Questions and Answers on a Designed Binder for Shikimate Kinase

The target is shikimate kinase from Persicobacteraceae, in a sequence that may be one domain of the protein.

Target sequence: MRNKKIFLMGMPSSGKTTLGKRVAPVLNLPFLDLDHVIEQSEGMSIPDIFKEKGEDYFRKTEARLLREVTEKEDMFLLSCGGGTPCYHDGIDFMNGHGLTVFIDVPAEELTKRMVGRGTETRPLFTGMETTRLLNELRERIDTRLPHYSKAKIQIKGESIDPEMVLGAILDEEYPAID

Starting binder sequence: MEDLLIAAFERLMRKLIRHGARMSARNRERIKTELRRQADALDAIATTPAGHAGVAETRRFLREWRP

Structure prediction before any mutation:
Amino acid sequence: MRNKKIFLMGMPSSGKTTLGKRVAPVLNLPFLDLDHVIEQSEGMSIPDIFKEKGEDYFRKTEARLLREVTEKEDMFLLSCGGGTPCYHDGIDFMNGHGLTVFIDVPAEELTKRMVGRGTETRPLFTGMETTRLLNELRERIDTRLPHYSKAKIQIKGESIDPEMVLGAILDEEYPAID
Amino acid sequence: MEDLLIAAFERLMRKLIRHGARMSARNRERIKTELRRQADALDAIATTPAGHAGVAETRRFLREWRP
């Protein structure tokens, strides 16, 4: 393959981590999760980092560890955080070091996935809370989309499966016309 | 994993069949090298008839196909 480093990006609940775990072995690439790298490096969960150290600290740490992993590792498929492309020139950095893939799931489908984690007797979200969640996701996508749309590959859909991701990567890496 | 490997080499074999005569020799060889790797990977893990058939089909293609 021309690119030994592949970066998956997308909103939380887009499935990028699960898709990356399925696709990476087929491409003979180690799978890495940047959120896991951050939590291991800090010795605390990401929610606790935000709570105790703040967002500015988190974004600086995220940007630093993205660069350290990319420089240290020879090859990977990396699932990055939802904000990773959006801060400290993250998308431009990733585009300079490998193949970027945006898993573009609509806000309505993301909302369904997040709401569906509850049970019928103890739902995580009420109807008003579901509408609020949808609006928050739309606003966040609008803010992030200028960064996500710089990805070299963009895959849009409500039901994006590993074969779709794998096929898009193979088509980019092994074009019919070189 | 078997299904994704089968999908992967089927996609690349179709690309050689459809476009191979117009490709550079270097690009054809890059794709054939990846097909060989995928066949070896599937051979190492295959437990289904589809997996075993996929390995045999891909290896036959690599022996016989010419642009």
């Amino acid at each position: 393959m021309r690119n030994k480093k592949i970066f998956l990006m997308g909103m939380p609940s887009s499935g990028k981590t699960t898709l990356g775990k399925r696709v990476a072995p087929v491409l003979n690439l180690p799978f890495l999760d940047l959120d896991h790298v951050i939590e291991q490096s800090e010795g605390m969960s990401i929610p606790d980092i935000f709570k105790e150290k703040g967002e500015d600290y988190f974004r600086k740490t995220e940007a630093r560890l993205l660069r350290e992993v990319t420089e240290k590792e020879d090859m990977f498929l990396l699932s990055c955080g939802g904000g990773t492309p959006c801060y400290h020139d993250g998308i431009d950095f990733m585009n300079g070091h490998g193949l970027t893939v945006f898993i573009d799931v609509p806000a309505e489908e993301l909302t369904k996935r997040m709401v569906g984690r509850g049970t019928e007797t103890r739902p995580l979200f009420t109807g008003m809370e579901t509408t609020r969640l949808l609006n928050e996701l739309r606003e966040r996508i609008d803010t992030r989309l200028p960064h996500y749309s710089k990805a070299k590959i963009q895959i849009k859909g409500e039901s994006i499966d590993p074969e779709m991701v794998l096929g898009a990567i193979l088509d980019e890496e092994y074009p019919a016309i070189d | 994993m078997e299904d994704l490997l089968i999908a992967a080499f089927e996609r690349l074999m179709r690309k050689l069949i459809r476009h191979g005569a117009r490709m550079s020799a270097r690009n054809r060889e890059r794709i054939k090298t990846e097909l060989r790797r995928q066949a070896d990977a599937l051979d190492a893990i295959a437990t289904t008839p589809a997996g075993h058939a996929g390995v045999a089909e891909t290896r036959r293609f690599l022996r016989e196909w010419r642009p």

Every structure, contact and ranking described here is a prediction model's view of the interface, not a laboratory result, and whether any of these designs really binds is unknown.

Problem: The current lead is the starting design. Gln38, on the binder's second helix, makes only slight contact with the target's Leu170. The mutation is Gln38→Trp. Rank the variant against the current lead: which is predicted to bind the target more strongly?

Solution: The current lead, by a wide margin, so Gln38 stays. Trp38 does rest against the target's Leu170, but the neighboring binder residue Arg37 loses its hydrogen bond to the backbone of the target's Val26. A likely reason is that so large a side chain crowds this edge of the interface.

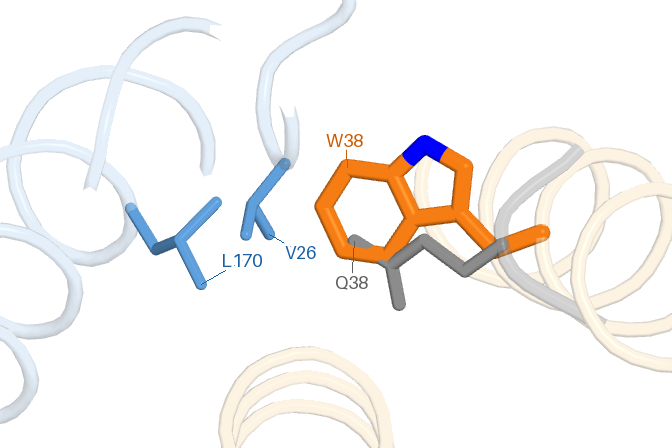
Close-up of Gln38→Trp, with the old side chain in gray, the new one in orange and the target's Val26 and Leu170 in blue. Only one of the repeated predictions is pictured each time, with dashes for its possible hydrogen bonds; the text goes by what most predictions agree on, which may be fewer bonds.

Problem: Met23 lies in the loop between the binder's first two helices, against the target's Ala176. The mutation is Met23→His. Does it sacrifice predicted binding strength?

Solution: Yes, a great deal of it, and Met23 is kept. His23 still touches the target's Ala176, and the binder's Lys15 even gains a hydrogen bond to the backbone of the target's Tyr174. The contact list therefore doesn't explain the drop. One possibility is that the more polar histidine is a poorer partner for alanine's small, nonpolar surface.

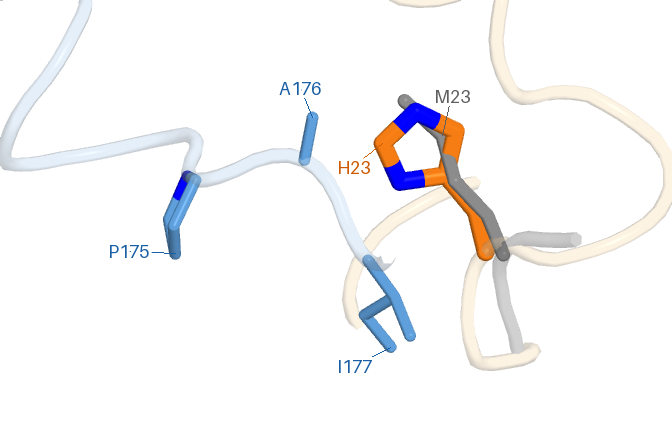
Close-up of Met23→His beside the target's Pro175, Ala176 and Ile177.

Problem: Asp3 sits at the start of the binder's first helix and has no steady contact with the target. The mutation is Asp3→Glu, which keeps the negative charge and lengthens the side chain slightly. What happens to predicted binding in this variant?

Solution: It likely goes up, and Glu3 is carried forward into the new lead. Like Asp3, Glu3 makes no steady contact with the target, so the contacts give no reason for the gain.

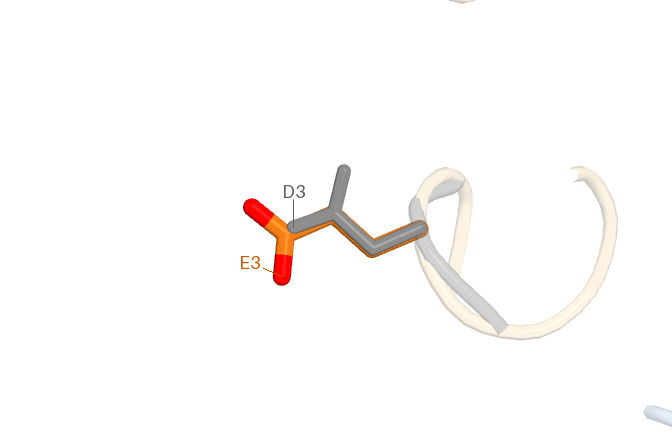
Close-up of Asp3→Glu, where no target residue is close enough to be drawn.

Problem: Leu4, on the binder's first helix, nestles among the target's Arg22, Val26, Pro162, Glu163 and Leu166. The mutation is Leu4→Ala, which cuts the side chain back to a single methyl group. Rank the variant against the current lead: which is predicted to bind more strongly?

Solution: The current lead, by far, and Leu4 stays. The variant's pose is too uncertain for its contacts to be read. The probable reason is size: alanine is too small to fill the space that leucine occupies among these five target residues.

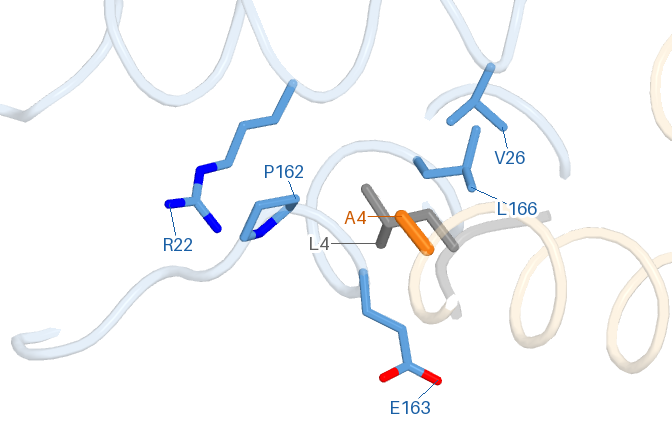
Close-up of Leu4→Ala with the target's Arg22, Val26, Pro162, Glu163 and Leu166.

Problem: Arg37, on the binder's second helix, hydrogen-bonds to the backbone of the target's Val26 and lies against the target's Asn28. The mutation is Arg37→Gln, which stays polar but is shorter and uncharged. Does it sacrifice predicted binding strength?

Solution: Yes, plainly, though this is not among the steepest losses, and Arg37 is retained. Gln37 holds no steady contact with the target, so both the hydrogen bond and the contact with Asn28 are gone. Glutamine is probably too short to replace what the longer arginine does here.

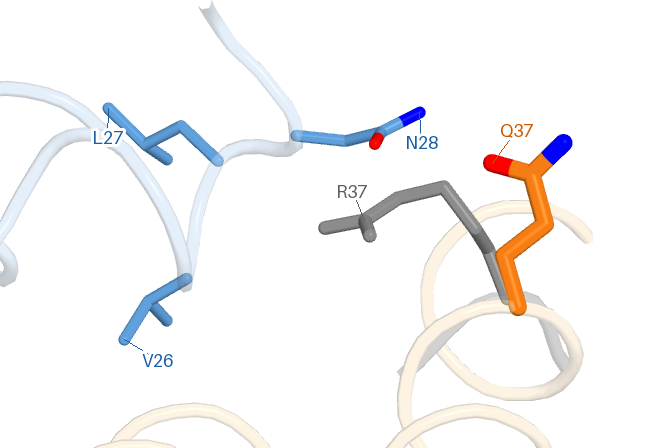
Close-up of Arg37→Gln with the target's Val26, Leu27 and Asn28.

Problem: The same binder residue, Arg37, with the same contacts to the target's Val26 backbone and Asn28, is now given the opposite charge. The mutation is Arg37→Glu. What happens to predicted binding in this variant?

Solution: It likely goes down, again plainly, and the lead keeps Arg37. Glu37 has no steady target contact either. Since the neutral and the negative replacement both lose arginine's contacts and both rank lower, the lost contacts are a likelier common cause than charge alone.

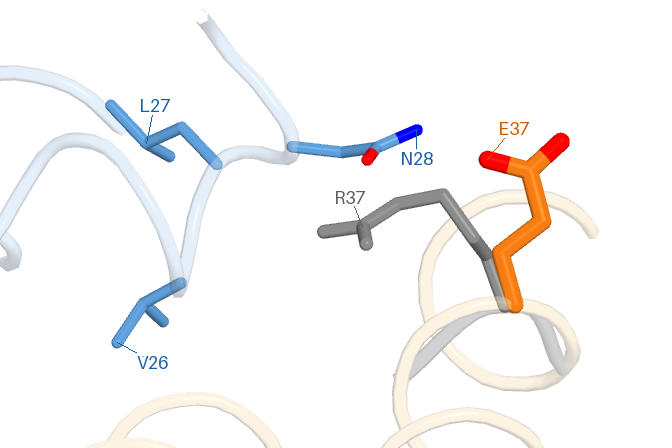
Close-up of Arg37→Glu with the target's Val26, Leu27 and Asn28.

Problem: Two mutations on the binder's first helix arrive together, Leu5→Phe and Phe9→Met. Leu5 touches the target's Val26, while Phe9 has no steady target contact. Rank the variant against the current lead: which is predicted to bind more strongly?

Solution: The variant, and both mutations are carried forward. Phe5 still meets the target's Val26, and Met9 still lacks a steady contact. Nearby, the binder's Ala8 gains contact with the target's Leu166, while Met1 and Leu4 let go of Val26 and Leu4 also leaves Leu166. Phenylalanine offers a larger nonpolar surface to Val26, which may help, but the pair cannot be separated here.

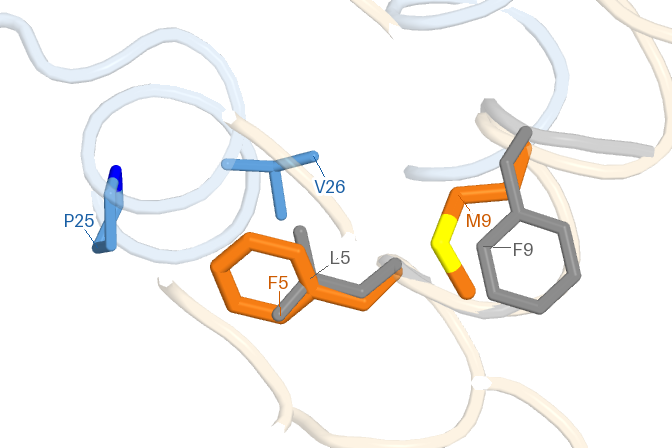
Close-up of Leu5→Phe and Phe9→Met with the target's Pro25 and Val26.

Problem: In the current lead, the binder's Leu4 lies against the target's Arg22, Pro162 and Glu163. The mutation is Leu4→Trp, a much larger aromatic side chain. Does it sacrifice predicted binding strength?

Solution: Yes, severely, and Leu4 remains. No reliable placement emerges for the variant, so its new contacts cannot be described. Tryptophan is probably too bulky for a site where leucine fits and alanine falls short.

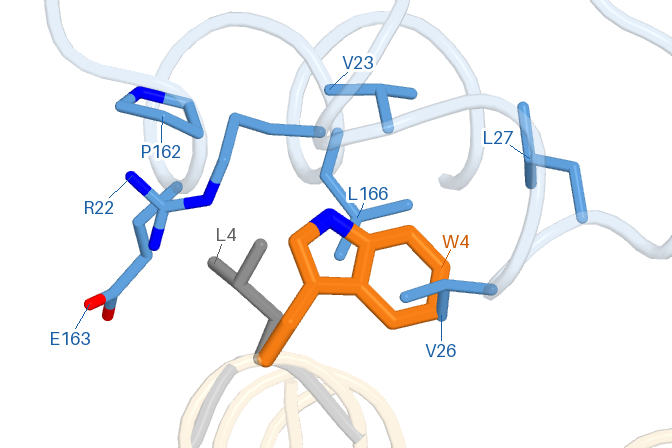
Close-up of Leu4→Trp, with the variant laid onto the earlier design's pose, near the target's Arg22, Val23, Val26, Leu27, Pro162, Glu163 and Leu166.

Problem: Leu4 of the binder, still beside the target's Arg22, Pro162 and Glu163, is next exchanged for its own isomer. The mutation is Leu4→Ile, equal in atoms but branched closer to the backbone. What happens to predicted binding in this variant?

Solution: It likely goes down, and by a large amount, so Leu4 is kept. Ile4 touches the target's Arg22, Val26 and Pro162 but no longer Glu163, and the binder's Leu12 picks up the target's Leu170. With size and polarity nearly unchanged, the different branching is the likeliest reason.

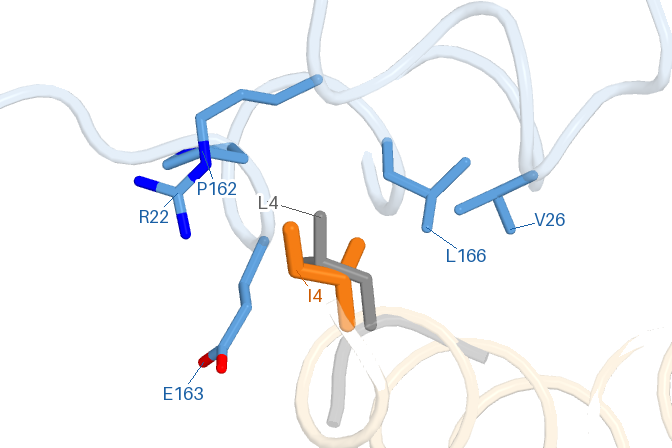
Close-up of Leu4→Ile with the target's Arg22, Val26, Pro162, Glu163 and Leu166.

Problem: Asn27, near the start of the binder's second helix, hydrogen-bonds to the backbone of the target's Pro175 and rests against the target's Asp178. The mutation is Asn27→His. Rank the variant against the current lead: which is predicted to bind more strongly?

Solution: The variant, and His27 joins the lead. It keeps the hydrogen bond to the Pro175 backbone and now touches the target's Tyr174, Pro175 and Asp178. The backbone of the binder's Ser24 also gains a hydrogen bond to Asp178. Histidine's larger aromatic ring, still able to hydrogen-bond, plausibly accounts for the wider contact.

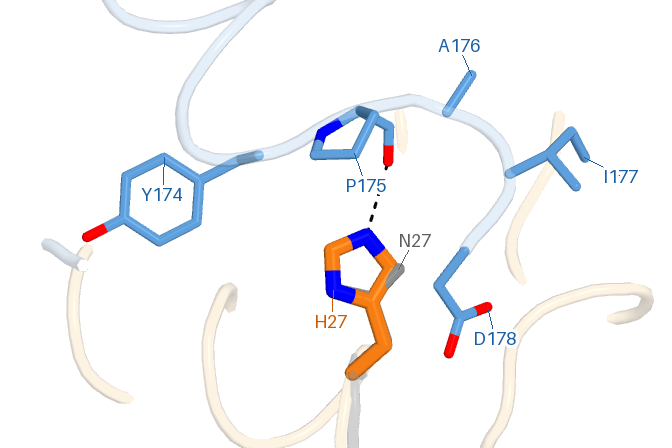
Close-up of Asn27→His with the target's Tyr174, Pro175, Ala176, Ile177 and Asp178.

Problem: Two mutations are made at once, Met23→His in the binder's loop and His27→Gly on its second helix. Met23 touches the target's Ala176. His27 touches the target's Tyr174, Pro175 and Asp178 and hydrogen-bonds to the Pro175 backbone. Does the pair sacrifice predicted binding strength?

Solution: Yes, plainly, and neither mutation is kept. His23 hydrogen-bonds to the backbones of the target's Pro175 and Ala176, and the binder's Lys15 gains one to the backbone of Tyr174. Gly27, however, is left with only faint contact with Asp178. Glycine has no side chain to do histidine's work, which probably contributes, though the two effects are not isolated.

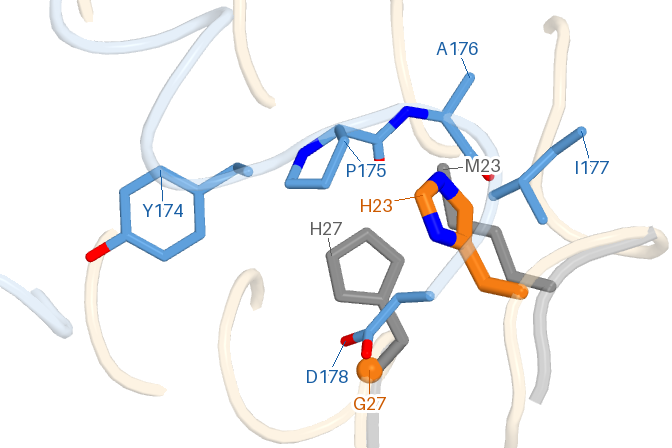
Close-up of Met23→His and His27→Gly with the target's Tyr174, Pro175, Ala176, Ile177 and Asp178.

Problem: Gln38, on the binder's second helix, lightly grazes the target's Val26 and Leu170. The mutation is Gln38→Leu, similar in size but nonpolar. What happens to predicted binding in this variant?

Solution: It likely goes up, and Leu38 enters the lead. Its contact is still slight and now involves only the target's Val26, so the contacts explain little. A nonpolar side chain of moderate size may simply suit this greasy edge better than polar glutamine or oversized tryptophan.

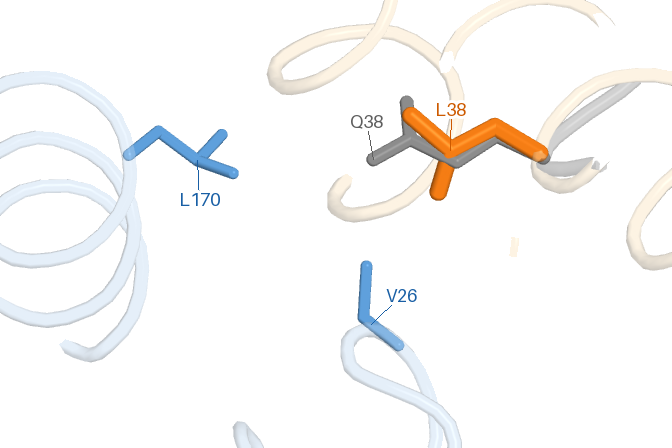
Close-up of Gln38→Leu with the target's Val26 and Leu170.

Problem: Phe5, on the binder's first helix, lies against the target's Val26. The mutation is Phe5→Leu, which restores the starting residue at this position alone. Rank the variant against the current lead: which is predicted to bind more strongly?

Solution: Neither; they look about equal, and the lead keeps Phe5. Leu5 also meets the target's Val26. The binder's Met1 gains contact with Val26, while Ala8 loses the target's Leu166. Both side chains are nonpolar, which may be what matters most here.

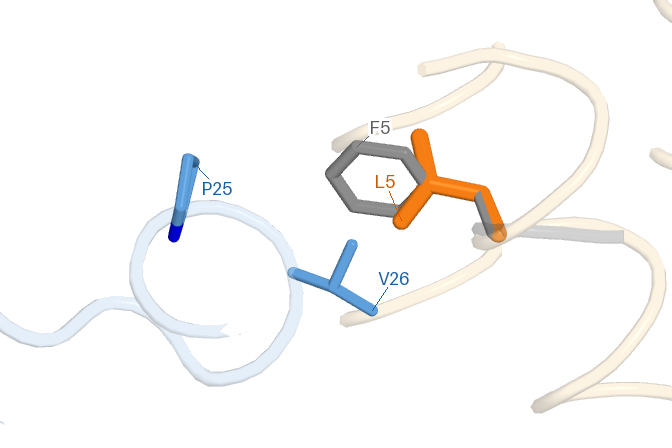
Close-up of Phe5→Leu with the target's Pro25 and Val26.

Problem: Met1, at the very start of the binder, touches the target's Pro25. The mutation is Met1→Gln, a polar side chain in place of a nonpolar one. Does it sacrifice predicted binding strength?

Solution: No, strength is roughly preserved, but with no clear gain the lead keeps Met1. Gln1 hydrogen-bonds to the target's Arg22, at both its backbone and its side chain, and gives up Pro25. New polar contacts probably offset the lost nonpolar one.

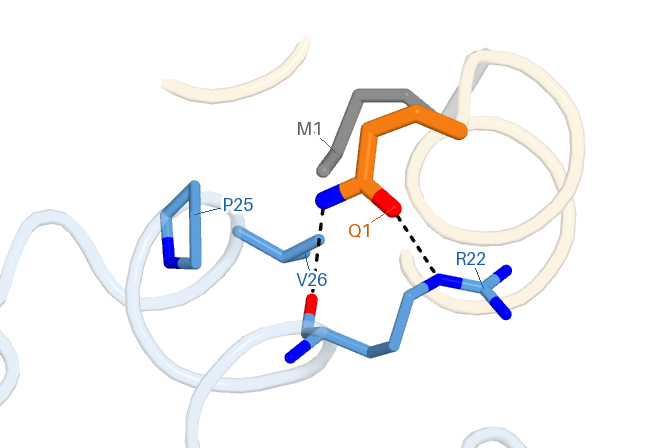
Close-up of Met1→Gln with the target's Arg22, Pro25 and Val26.

Problem: Ser24, in the loop between the binder's first two helices, hydrogen-bonds to the target's Asp178 through both its backbone and its side chain. The mutation is Ser24→Tyr, which keeps a hydroxyl but adds a large ring. What happens to predicted binding in this variant?

Solution: It likely goes down, sharply, and Ser24 stays. The modelled pose is too unsure to say what Tyr24 touches. Since the hydroxyl is retained, the added bulk is the more likely difficulty.

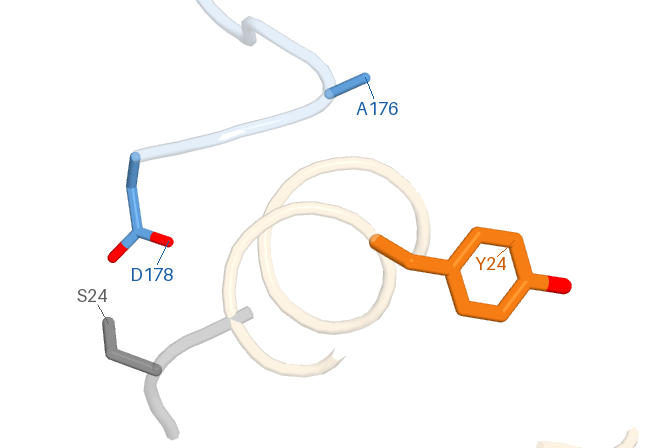
Close-up of Ser24→Tyr, with the variant laid onto the earlier design's pose, near the target's Ala176 and Asp178.

Problem: Two mutations come together, His19→Leu at the end of the binder's first helix and Met23→Trp in the loop that follows. Both old residues touch the target's Ala176. Rank the variant against the current lead: which is predicted to bind more strongly?

Solution: The current lead, by a wide margin, so His19 and Met23 both stay. Leu19 still touches Ala176, and Trp23 reaches Ala176 and Asp178 and hydrogen-bonds to the Ala176 backbone. The binder's Lys15 gains a hydrogen bond to the Tyr174 backbone but loses its contact with that residue's side chain, His27 loses Pro175, and Glu34 loses its hydrogen bond to Tyr174. Tryptophan's bulk may disturb these neighbors, but the pair leaves the cause unsettled.

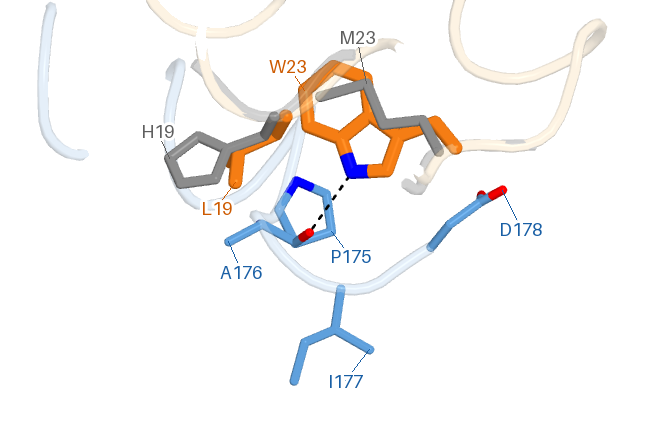
Close-up of Met23→Trp and His19→Leu with the target's Pro175, Ala176, Ile177 and Asp178.

The best design overall is therefore the lead carrying Asp3→Glu, Leu5→Phe, Phe9→Met, Asn27→His and Gln38→Leu. It is predicted to bind far more strongly than the starting design.

Final binder sequence: MEELFIAAMERLMRKLIRHGARMSARHRERIKTELRRLADALDAIATTPAGHAGVAETRRFLREWRP

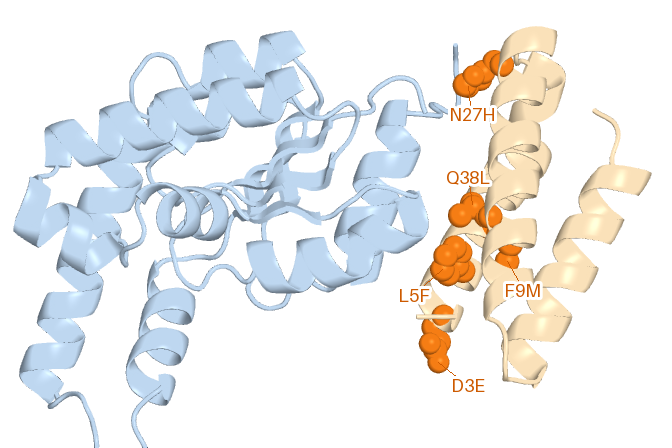
The whole final complex, with the target in pale blue, the binder in pale orange and the side chains that differ from the start shown as orange spheres.

What does this target want from a binder? On the first helix, the predictions favor leucine at position 4, among the target's Arg22, Val26, Pro162, Glu163 and Leu166; smaller, larger and differently branched replacements all rank far lower. Position 5 wants a nonpolar side chain against Val26, with leucine and phenylalanine about equal. Position 1 tolerates either a nonpolar or a polar residue. Glutamate at position 3 is favored for reasons the contacts don't show, and the separate effect of methionine at position 9 remains unknown.

Around the target's Tyr174 to Asp178, the predictions favor a small serine at position 24 and histidine at position 27, which combines a ring with hydrogen bonding. Methionine is the safest choice at position 23: histidine alone ranks far lower, while tryptophan was tried only alongside a change at position 19. On the second helix, position 37 wants arginine, whose contacts neither glutamine nor glutamate replaces, and position 38 favors leucine over glutamine, with tryptophan best avoided.

Other binder residues also carry the modelled interface, though none was varied: Arg11 and Lys15 form salt bridges with the target's Asp171, while Leu12, Arg30, Ile31 and Glu34 gather around Tyr174. Keeping them is a sensible default rather than a tested lesson. Above all, the predictions warn against judging a mutation by contacts alone, since several variants gain hydrogen bonds and still rank lower.